# Mutating an antibody Fv against Bacillus subtilis YitI

The antibody Fv covered a patch of helix and loop near the N-terminus of YitI, an uncharacterized N-acetyltransferase from Bacillus subtilis. This surface mixed acidic and basic side chains with two histidines, a proline and a few hydrophobic groups. All structures and binding effects described here were inferred by computation, and none was measured.

Target sequence: MLEVKTISVEDTYEIRHRILRPHQSIEQCKYKEDHAEGSFHLGVFYDGTLISIASFSPQSQPLLTEASAYRLRGMATLEGYRDQKAGSTLIKHAEHKLAESGVQAVWCNARHHVKGYYAKLGWKELGEPFDIPGIGNHIVMYKTLRTSR

Starting design: VH: EVQLQESGPSLVKPSQTLSLTCSVTGDSVTRNYWSWIRKFPGNKLEYMGYIVYDGGTIYHPSLKSRISITRDTSKNQYYLQLNSVTTEDTATYYCASLYLYVWGAGTTVTVSS VL: DIVLTQSPATLSVTPGDSVSLSCRASQSVDSFLHWYQQKSHESPRLLIKYASKLFSGIPSRFSGSGSGTDFTLSINSVETEDFGMYFCQQSYSQTYTFGGGTKLEIK

The two are predicted to dock like this:
Amino acid sequence: MLEVKTISVEDTYEIRHRILRPHQSIEQCKYKEDHAEGSFHLGVFYDGTLISIASFSPQSQPLLTEASAYRLRGMATLEGYRDQKAGSTLIKHAEHKLAESGVQAVWCNARHHVKGYYAKLGWKELGEPFDIPGIGNHIVMYKTLRTSR
Amino acid sequence: EVQLQESGPSLVKPSQTLSLTCSVTGDSVTRNYWSWIRKFPGNKLEYMGYIVYDGGTIYHPSLKSRISITRDTSKNQYYLQLNSVTTEDTATYYCASLYLYVWGAGTTVTVSS
Amino acid sequence: DIVLTQSPATLSVTPGDSVSLSCRASQSVDSFLHWYQQKSHESPRLLIKYASKLFSGIPSRFSGSGSGTDFTLSINSVETEDFGMYFCQQSYSQTYTFGGGTKLEIK
Repeated sequence: MLEVKTISVEDTYEIRHRILRPHQSIEQCKYKEDHAEGSFHLGVFYDGTLISIASFSPQSQPLLTEASAYRLRGMATLEGYRDQKAGSTLIKHAEHKLAESGVQAVWCNARHHVKGYYAKLGWKELGEPFDIPGIGNHIVMYKTLRTSR
Repeated sequence: EVQLQESGPSLVKPSQTLSLTCSVTGDSVTRNYWSWIRKFPGNKLEYMGYIVYDGGTIYHPSLKSRISITRDTSKNQYYLQLNSVTTEDTATYYCASLYLYVWGAGTTVTVSS
Repeated sequence: DIVLTQSPATLSVTPGDSVSLSCRASQSVDSFLHWYQQKSHESPRLLIKYASKLFSGIPSRFSGSGSGTDFTLSINSVETEDFGMYFCQQSYSQTYTFGGGTKLEIK
């Protein structure tokens, strides 16, 4: 059974390191905005085990016109659990939470080869593909959020 | 349940290469971080290095010229090679998983002529 | 290397006593400090990760505190099974290091 919970940023470090930054120190798995006001971190639990994480921080994107936007970073799911829809469950929970808070858009720098994953969740491409040295080709993916007012 | 078991010689002569095997059950050597750690006489522990799931390695700088950590994915094993050993390399050697926090029972290696 | 200095080197206590073990880092390791126990003829086992998070299956008489450079492992009411070696370990840098250890022994 999947359960989405708010977690501490410290709870994200092992999965960030294992999945996203395997050749860096665990200290290098911190993001500048991890403790910024309004930031939050989500985890997906499968039968009590943390299997998927993502972090959300207030951050504008130059190509978005929305006044209130959040950046998604650090989306990762443990190998062996990727057939459980954990990532999509996490993202849908976050979209609802952000919309309830009056946030107008959410965006991420997605690796280009996984843009279809975000597209199935209703996210759209923004701008041109770009290369991040040492990491690879990326595209901004975003979704406009409807406030519940 | 993940289990790790060290195997290899208990006695190695100075200037030879120490070779140890870690056999892993309950997980794949391609899915985690797999470490070698040793405990010297006098109870000092040293983290020697580890192999990452993609085959890359990270070694303690003091050992970098002598150490090699490799794996065989078909046997689900990973290995330690330590070249040019001296009596200072006498220790109990452990294999361990970095993020599962599981250790082998250890194997004692004596370097002596 | 980040040097971890453990004190005292040896603690002699009677079962039922409460004790504190110190680990001091040569530079900040933030909260990336872990505590291991090693009993005679056993492999090390993790007690506390990230300074204060009790590992699954470890008795609640163990607790950890601290951040930055100064860390403490506490054992409330030592039991006979607790005698052995205790090590701190940092994972702040990729060059992981251990402290020199504290031996907990019966008085």

Numbering runs sequentially along each chain and follows no antibody scheme. Binder residues carry VH or VL, and residues without a chain label belong to the target.

At the start, VH lay over H17, R18, P22 and H23, while VL covered D11, Y13, S25, E27 and K30. Both chains reached E14 and I26. Each mutant was made from, and compared with, the best design so far, called the reference.

## 1. VL Y92R

VL Y92R produced essentially no change in predicted binding. In CDR-L3, the arginine lay against E27 as the tyrosine had, without forming a salt bridge. Elsewhere, VH Y33 shifted its backbone hydrogen bond from P22 to R18. The starting design remained the reference.

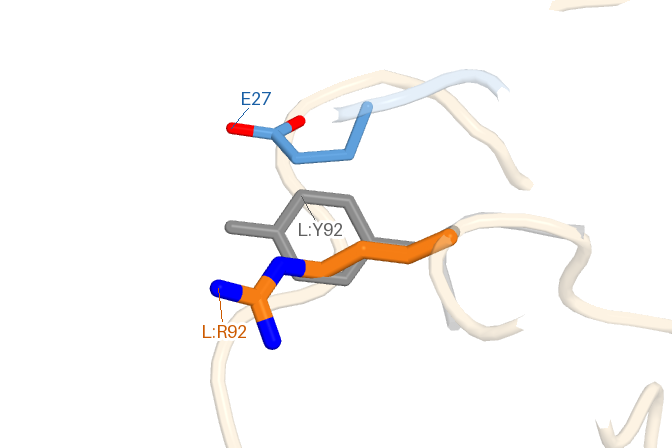
VL Y92R beside target E27, with the old side chain gray, the new one orange and target residues blue. In every panel, a dashed line is a polar contact in that particular model; a bond that most other predictions lack is treated as absent in the text.

## 2. VH V52S

With VH V52S, predicted affinity went down. The CDR-H2 valine had rested against H23, and the mutant could not be placed reliably on the target. The smaller, polar serine may have given up useful nonpolar contact, and the valine stayed.

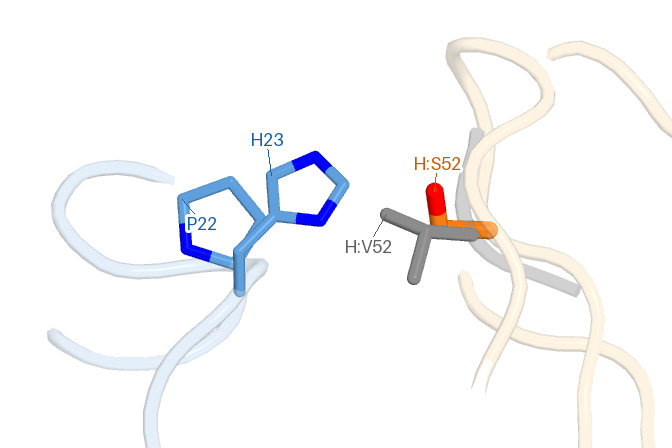
VH V52S, laid onto the reference pose, near target P22 and H23.

## 3. VH Y33H

Once VH Y33H was made, the modelled interaction was strengthened. The CDR-H1 tyrosine had touched H17, R18 and P22, hydrogen bonding to the backbones of H17 and P22. Histidine concentrated on R18, packing against it and bonding to its backbone, while VH R31 gained contact with G80. The smaller ring may have fitted this spot more comfortably. This mutant became the reference.

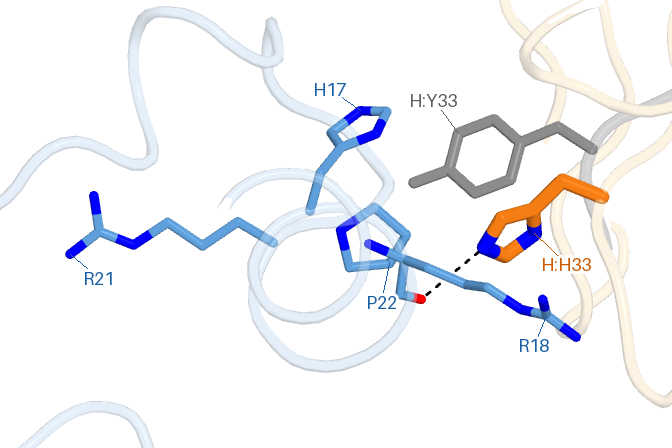
VH Y33H with target H17, R18, R21 and P22.

## 4. VL Y92R

On this new background, VL Y92R was predicted to give a better binder than the reference. The arginine kept the contact with E27 and now also formed a salt bridge to it, which plausibly outweighed the loss of some VH contacts. The same mutation had been neutral before, so its value appeared to depend on the rest of the interface. It was carried forward.

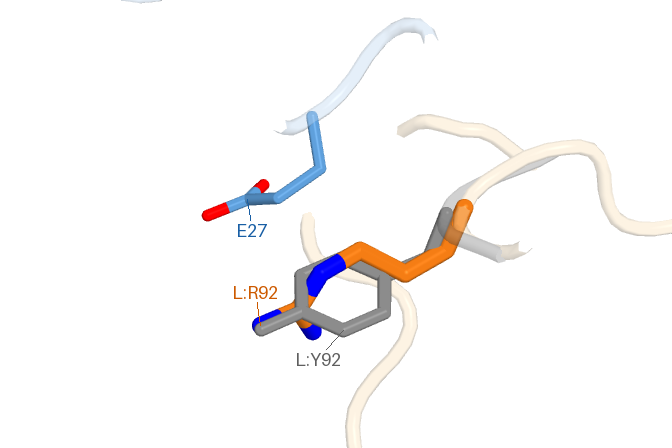
VL Y92R next to target E27.

## 5. VL K53R

The VL K53R mutant brought neither gain nor loss in predicted binding. In CDR-L2, arginine preserved the lysine's salt bridge to D11 and added a hydrogen bond to S8. Either positive side chain seemed sufficient, and the reference kept its lysine.

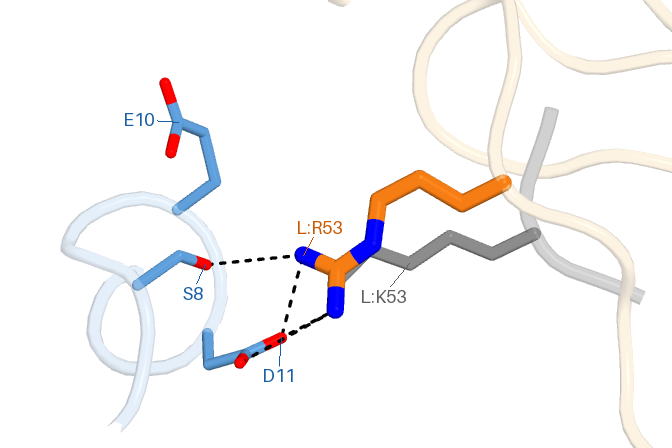
VL K53R with target S8, E10 and D11.

## 6. VH V52Y

VH V52Y caused a large decrease in predicted binding and was discarded. The valine had nestled against P22 and H23, whereas the tyrosine mutant had no dependable pose. Since serine had also fared poorly, the position probably needed a compact, nonpolar side chain.

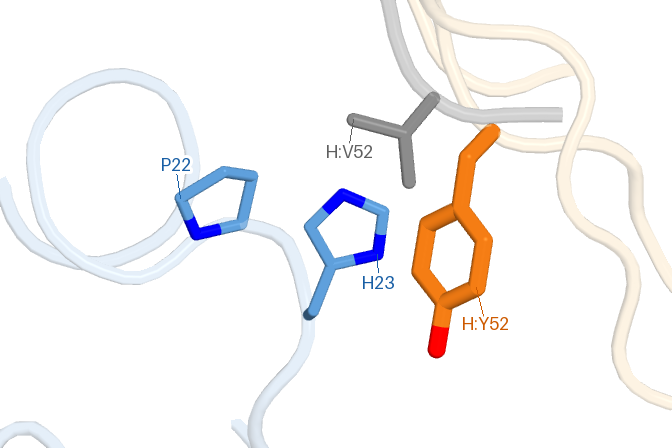
VH V52Y beside target P22 and H23.

## 7. VL F32L

With VL F32L, computed affinity stayed flat. In CDR-L1, leucine kept the phenylalanine's contacts with Y13, I26 and K30 but lost E27. An aliphatic side chain could apparently do most of the ring's job in this background. The reference was unchanged.

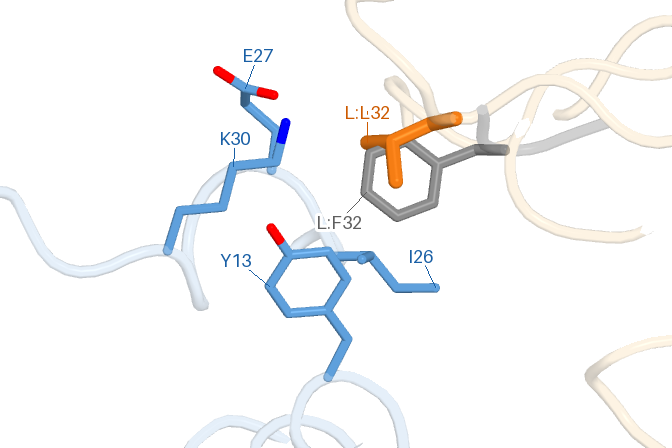
VL F32L among target Y13, I26, E27 and K30.

## 8. VL D30G/Y50M

Once VL D30G/Y50M was introduced, the modelled interaction was weakened. Glycine in CDR-L1 removed a close approach of like charges at E27, but also the salt bridge to K30. Methionine in CDR-L2 lay against E10 and Y13, abandoning the tyrosine's hydrogen bond to E14 and its packing with E14 and I26. Either mutation could have been responsible, and neither was kept.

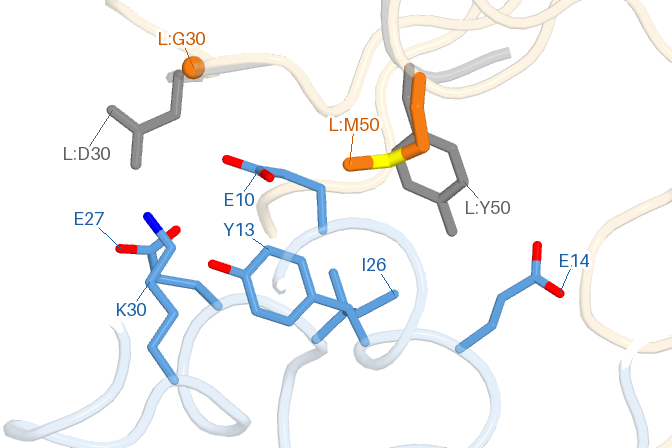
VL D30G/Y50M with target E10, Y13, E14, I26, E27 and K30.

## 9. VH L98R/VL K53R

VH L98R/VL K53R was predicted to give a far better binder than the reference. The CDR-H3 leucine had made no lasting contact, but arginine there hydrogen bonded to H17 and the P22 backbone. VL R53 simply maintained the salt bridge to D11. Elsewhere, VH Y53 gained a hydrogen bond to the I19 backbone and contact with E79.

VL K53R alone had been neutral on this same reference, so the gain probably came from VH L98R, whose long polar side chain reached partners that leucine could not. Both mutations were carried forward.

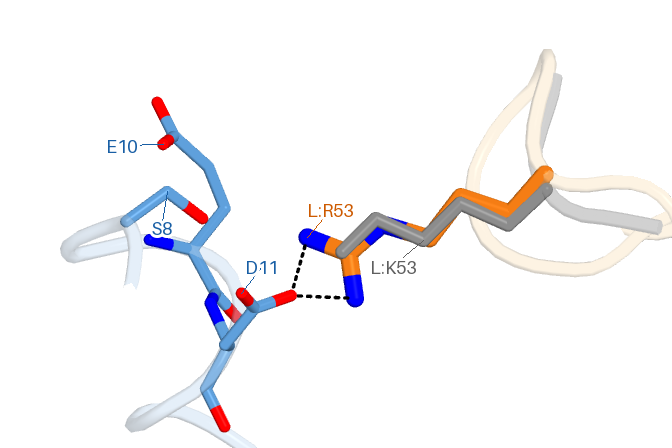
VL K53R near target S8, E10 and D11.

## 10. VL Q94N

The VL Q94N mutant was predicted to bind about as well as the reference and was not adopted. The CDR-L3 glutamine had bonded to the H23 backbone and leaned on Q24 and S25. The shorter asparagine bonded to the Q24 backbone instead, apparently an even trade.

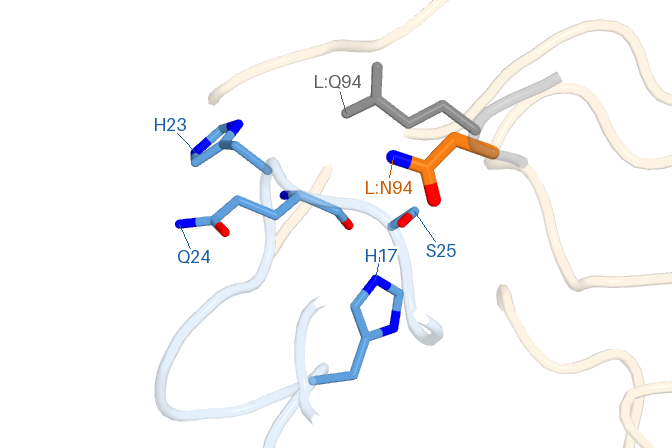
VL Q94N with target H17, H23, Q24 and S25.

## 11. VH Y99R/VL Y50K

VH Y99R/VL Y50K caused a steep fall in predicted binding and was rejected. VH Y99 in CDR-H3 had packed against E14, H17 and R18 and hydrogen bonded to H17, while VL Y50 had bonded to E14. No reliable pose emerged for the mutant. Positive charges might seem suited to E14, but together they apparently could not replace the tyrosines' shape and hydrogen bonds.

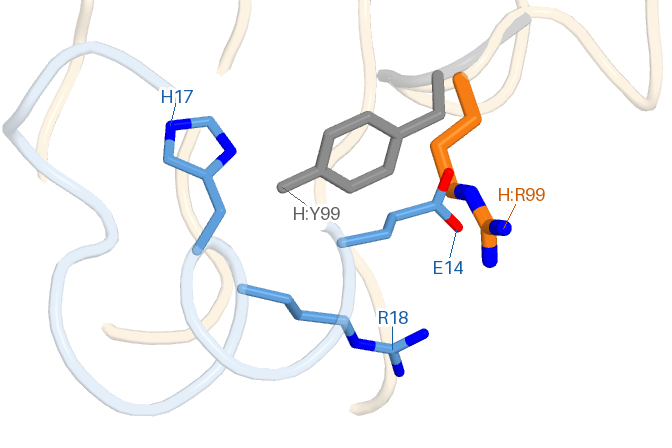
VH Y99R, laid onto the reference pose, with target E14, H17 and R18.

## 12. VL F32L/Q94N

With VL F32L/Q94N, predicted affinity dropped, and the pair was set aside. Leucine held on to I26 but lost Y13 and K30. Asparagine exchanged the glutamine's contacts for hydrogen bonds to H17 and the Q24 backbone. Each mutation had been neutral alone, although VL F32L was tested on an earlier reference, so either the combination or the changed background could explain the decline.

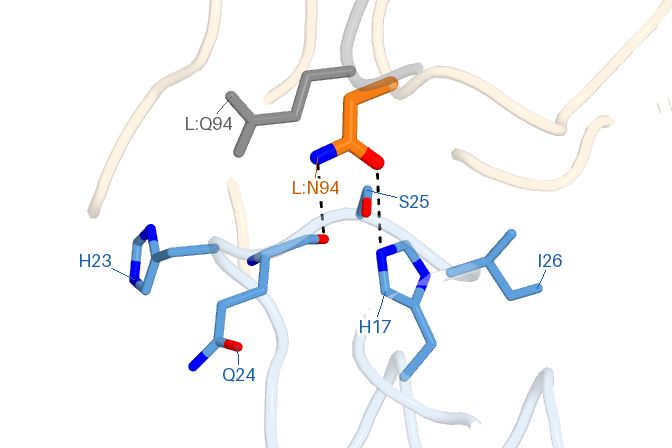
VL Q94N among target H17, H23, Q24, S25 and I26.

## 13. VH Y53L/VL S91L

Once VH Y53L/VL S91L was made, the computed interaction grew stronger. In CDR-H2, leucine gave up the tyrosine's bond to the I19 backbone and its packing with P22 and E79, and only grazed R18, I19 and E79. In CDR-L3, VL L91 merely brushed I26, as the serine had. VH V52 and VH D54 gained packing against H23, but the contacts did not clearly explain the improvement, and neither mutation was tested alone. Both entered the reference.

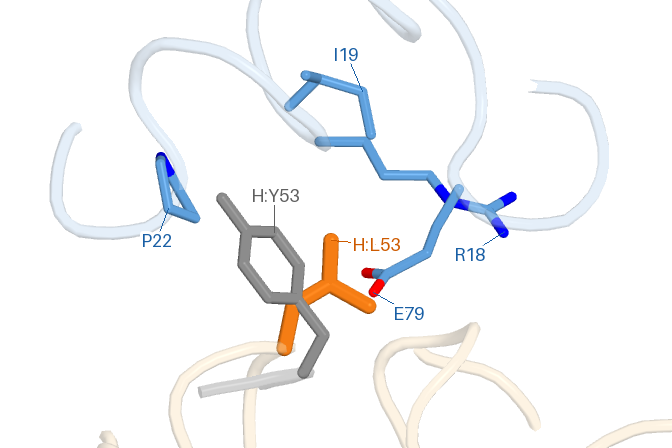
VH Y53L with target R18, I19, P22 and E79.

## 14. VL Q94N

On this background, VL Q94N was again predicted to be on par with the reference. Asparagine lost the packing against Q24 and S25 but bonded to the backbone of Q24 as well as H23, which perhaps compensated. The glutamine stayed.

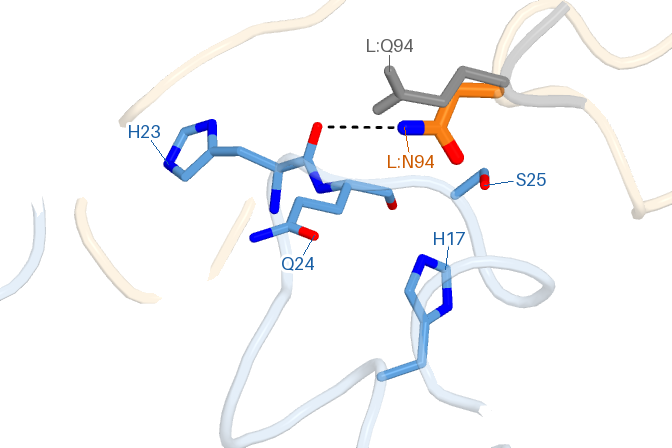
VL Q94N beside target H17, H23, Q24 and S25.

## 15. VH D54L/Y101K

The VH D54L/Y101K mutant was predicted to bind far worse and was dropped. VH D54 in CDR-H2 had hydrogen bonded to and packed against H23, and VH Y101 in CDR-H3 had done the same with E14. The mutant's placement was uncertain, so the loss of these polar anchors was a plausible cause, but their shares could not be separated.

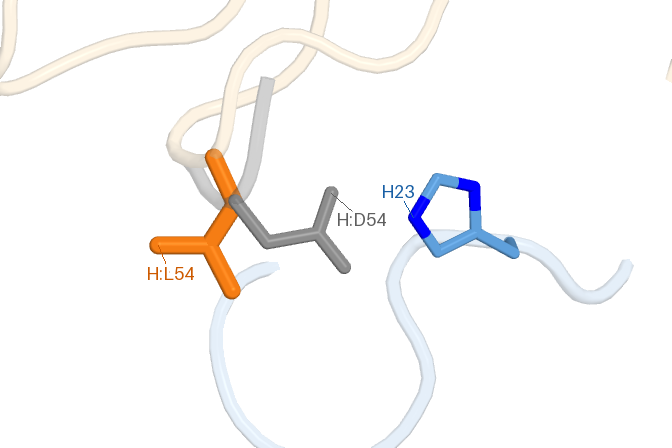
VH D54L next to target H23.

## 16. VL F32Y

VL F32Y decreased predicted binding and was not kept. Phenylalanine had touched Y13, I26 and K30, whereas tyrosine touched I26 and E27. The added hydroxyl may have displaced the ring. Contact with Y13 and K30 had also disappeared in the weaker VL F32L/Q94N mutant but survived in the neutral VL F32L mutant.

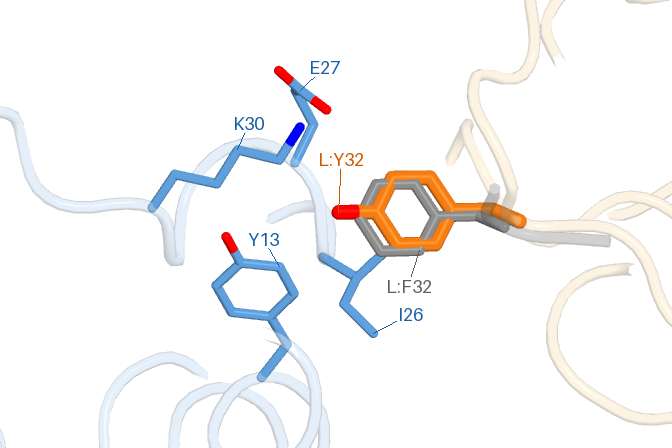
VL F32Y with target Y13, I26, E27 and K30.

## The best design and what the target favored

The best design was mutant 13, which carried VH Y33H/Y53L/L98R and VL K53R/S91L/Y92R. It was predicted to bind far better than the start, and its interface was modelled with confidence.

Final design: VH: EVQLQESGPSLVKPSQTLSLTCSVTGDSVTRNHWSWIRKFPGNKLEYMGYIVLDGGTIYHPSLKSRISITRDTSKNQYYLQLNSVTTEDTATYYCASRYLYVWGAGTTVTVSS VL: DIVLTQSPATLSVTPGDSVSLSCRASQSVDSFLHWYQQKSHESPRLLIKYASRLFSGIPSRFSGSGSGTDFTLSINSVETEDFGMYFCQQLRSQTYTFGGGTKLEIK

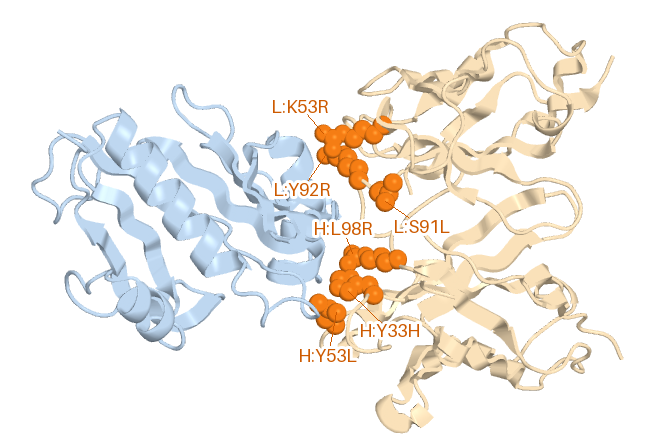
The whole final complex, with the target pale blue, the binder pale orange and side chains that differ from the start as orange spheres.

The predictions favored hydrogen bonds to the target's stretch from E14 to H23, including its backbone. These came from a long donor at VH R98 for H17 and P22, a small polar ring at VH H33 for R18, and VH D54 for H23. Tyrosines at VH Y99, VH Y101 and VL Y50 surrounded E14 and H17.

Nonpolar contact was best served by compact VH V52 against P22 and H23, and by VL F32 spanning Y13, I26 and K30. Complementary charges paired VL R53 with D11, where lysine also served, and VL D30 with K30. VL R92 helped when it bridged to E27, although that bridge was not among the final contacts. Either amide side chain suited VL position 94 when changed alone.

The predictions argued against serine or tyrosine at VH position 52, tyrosine at VL position 32, and paired mutations that removed a tyrosine facing E14. They also favored retesting neutral mutations whenever the background changed.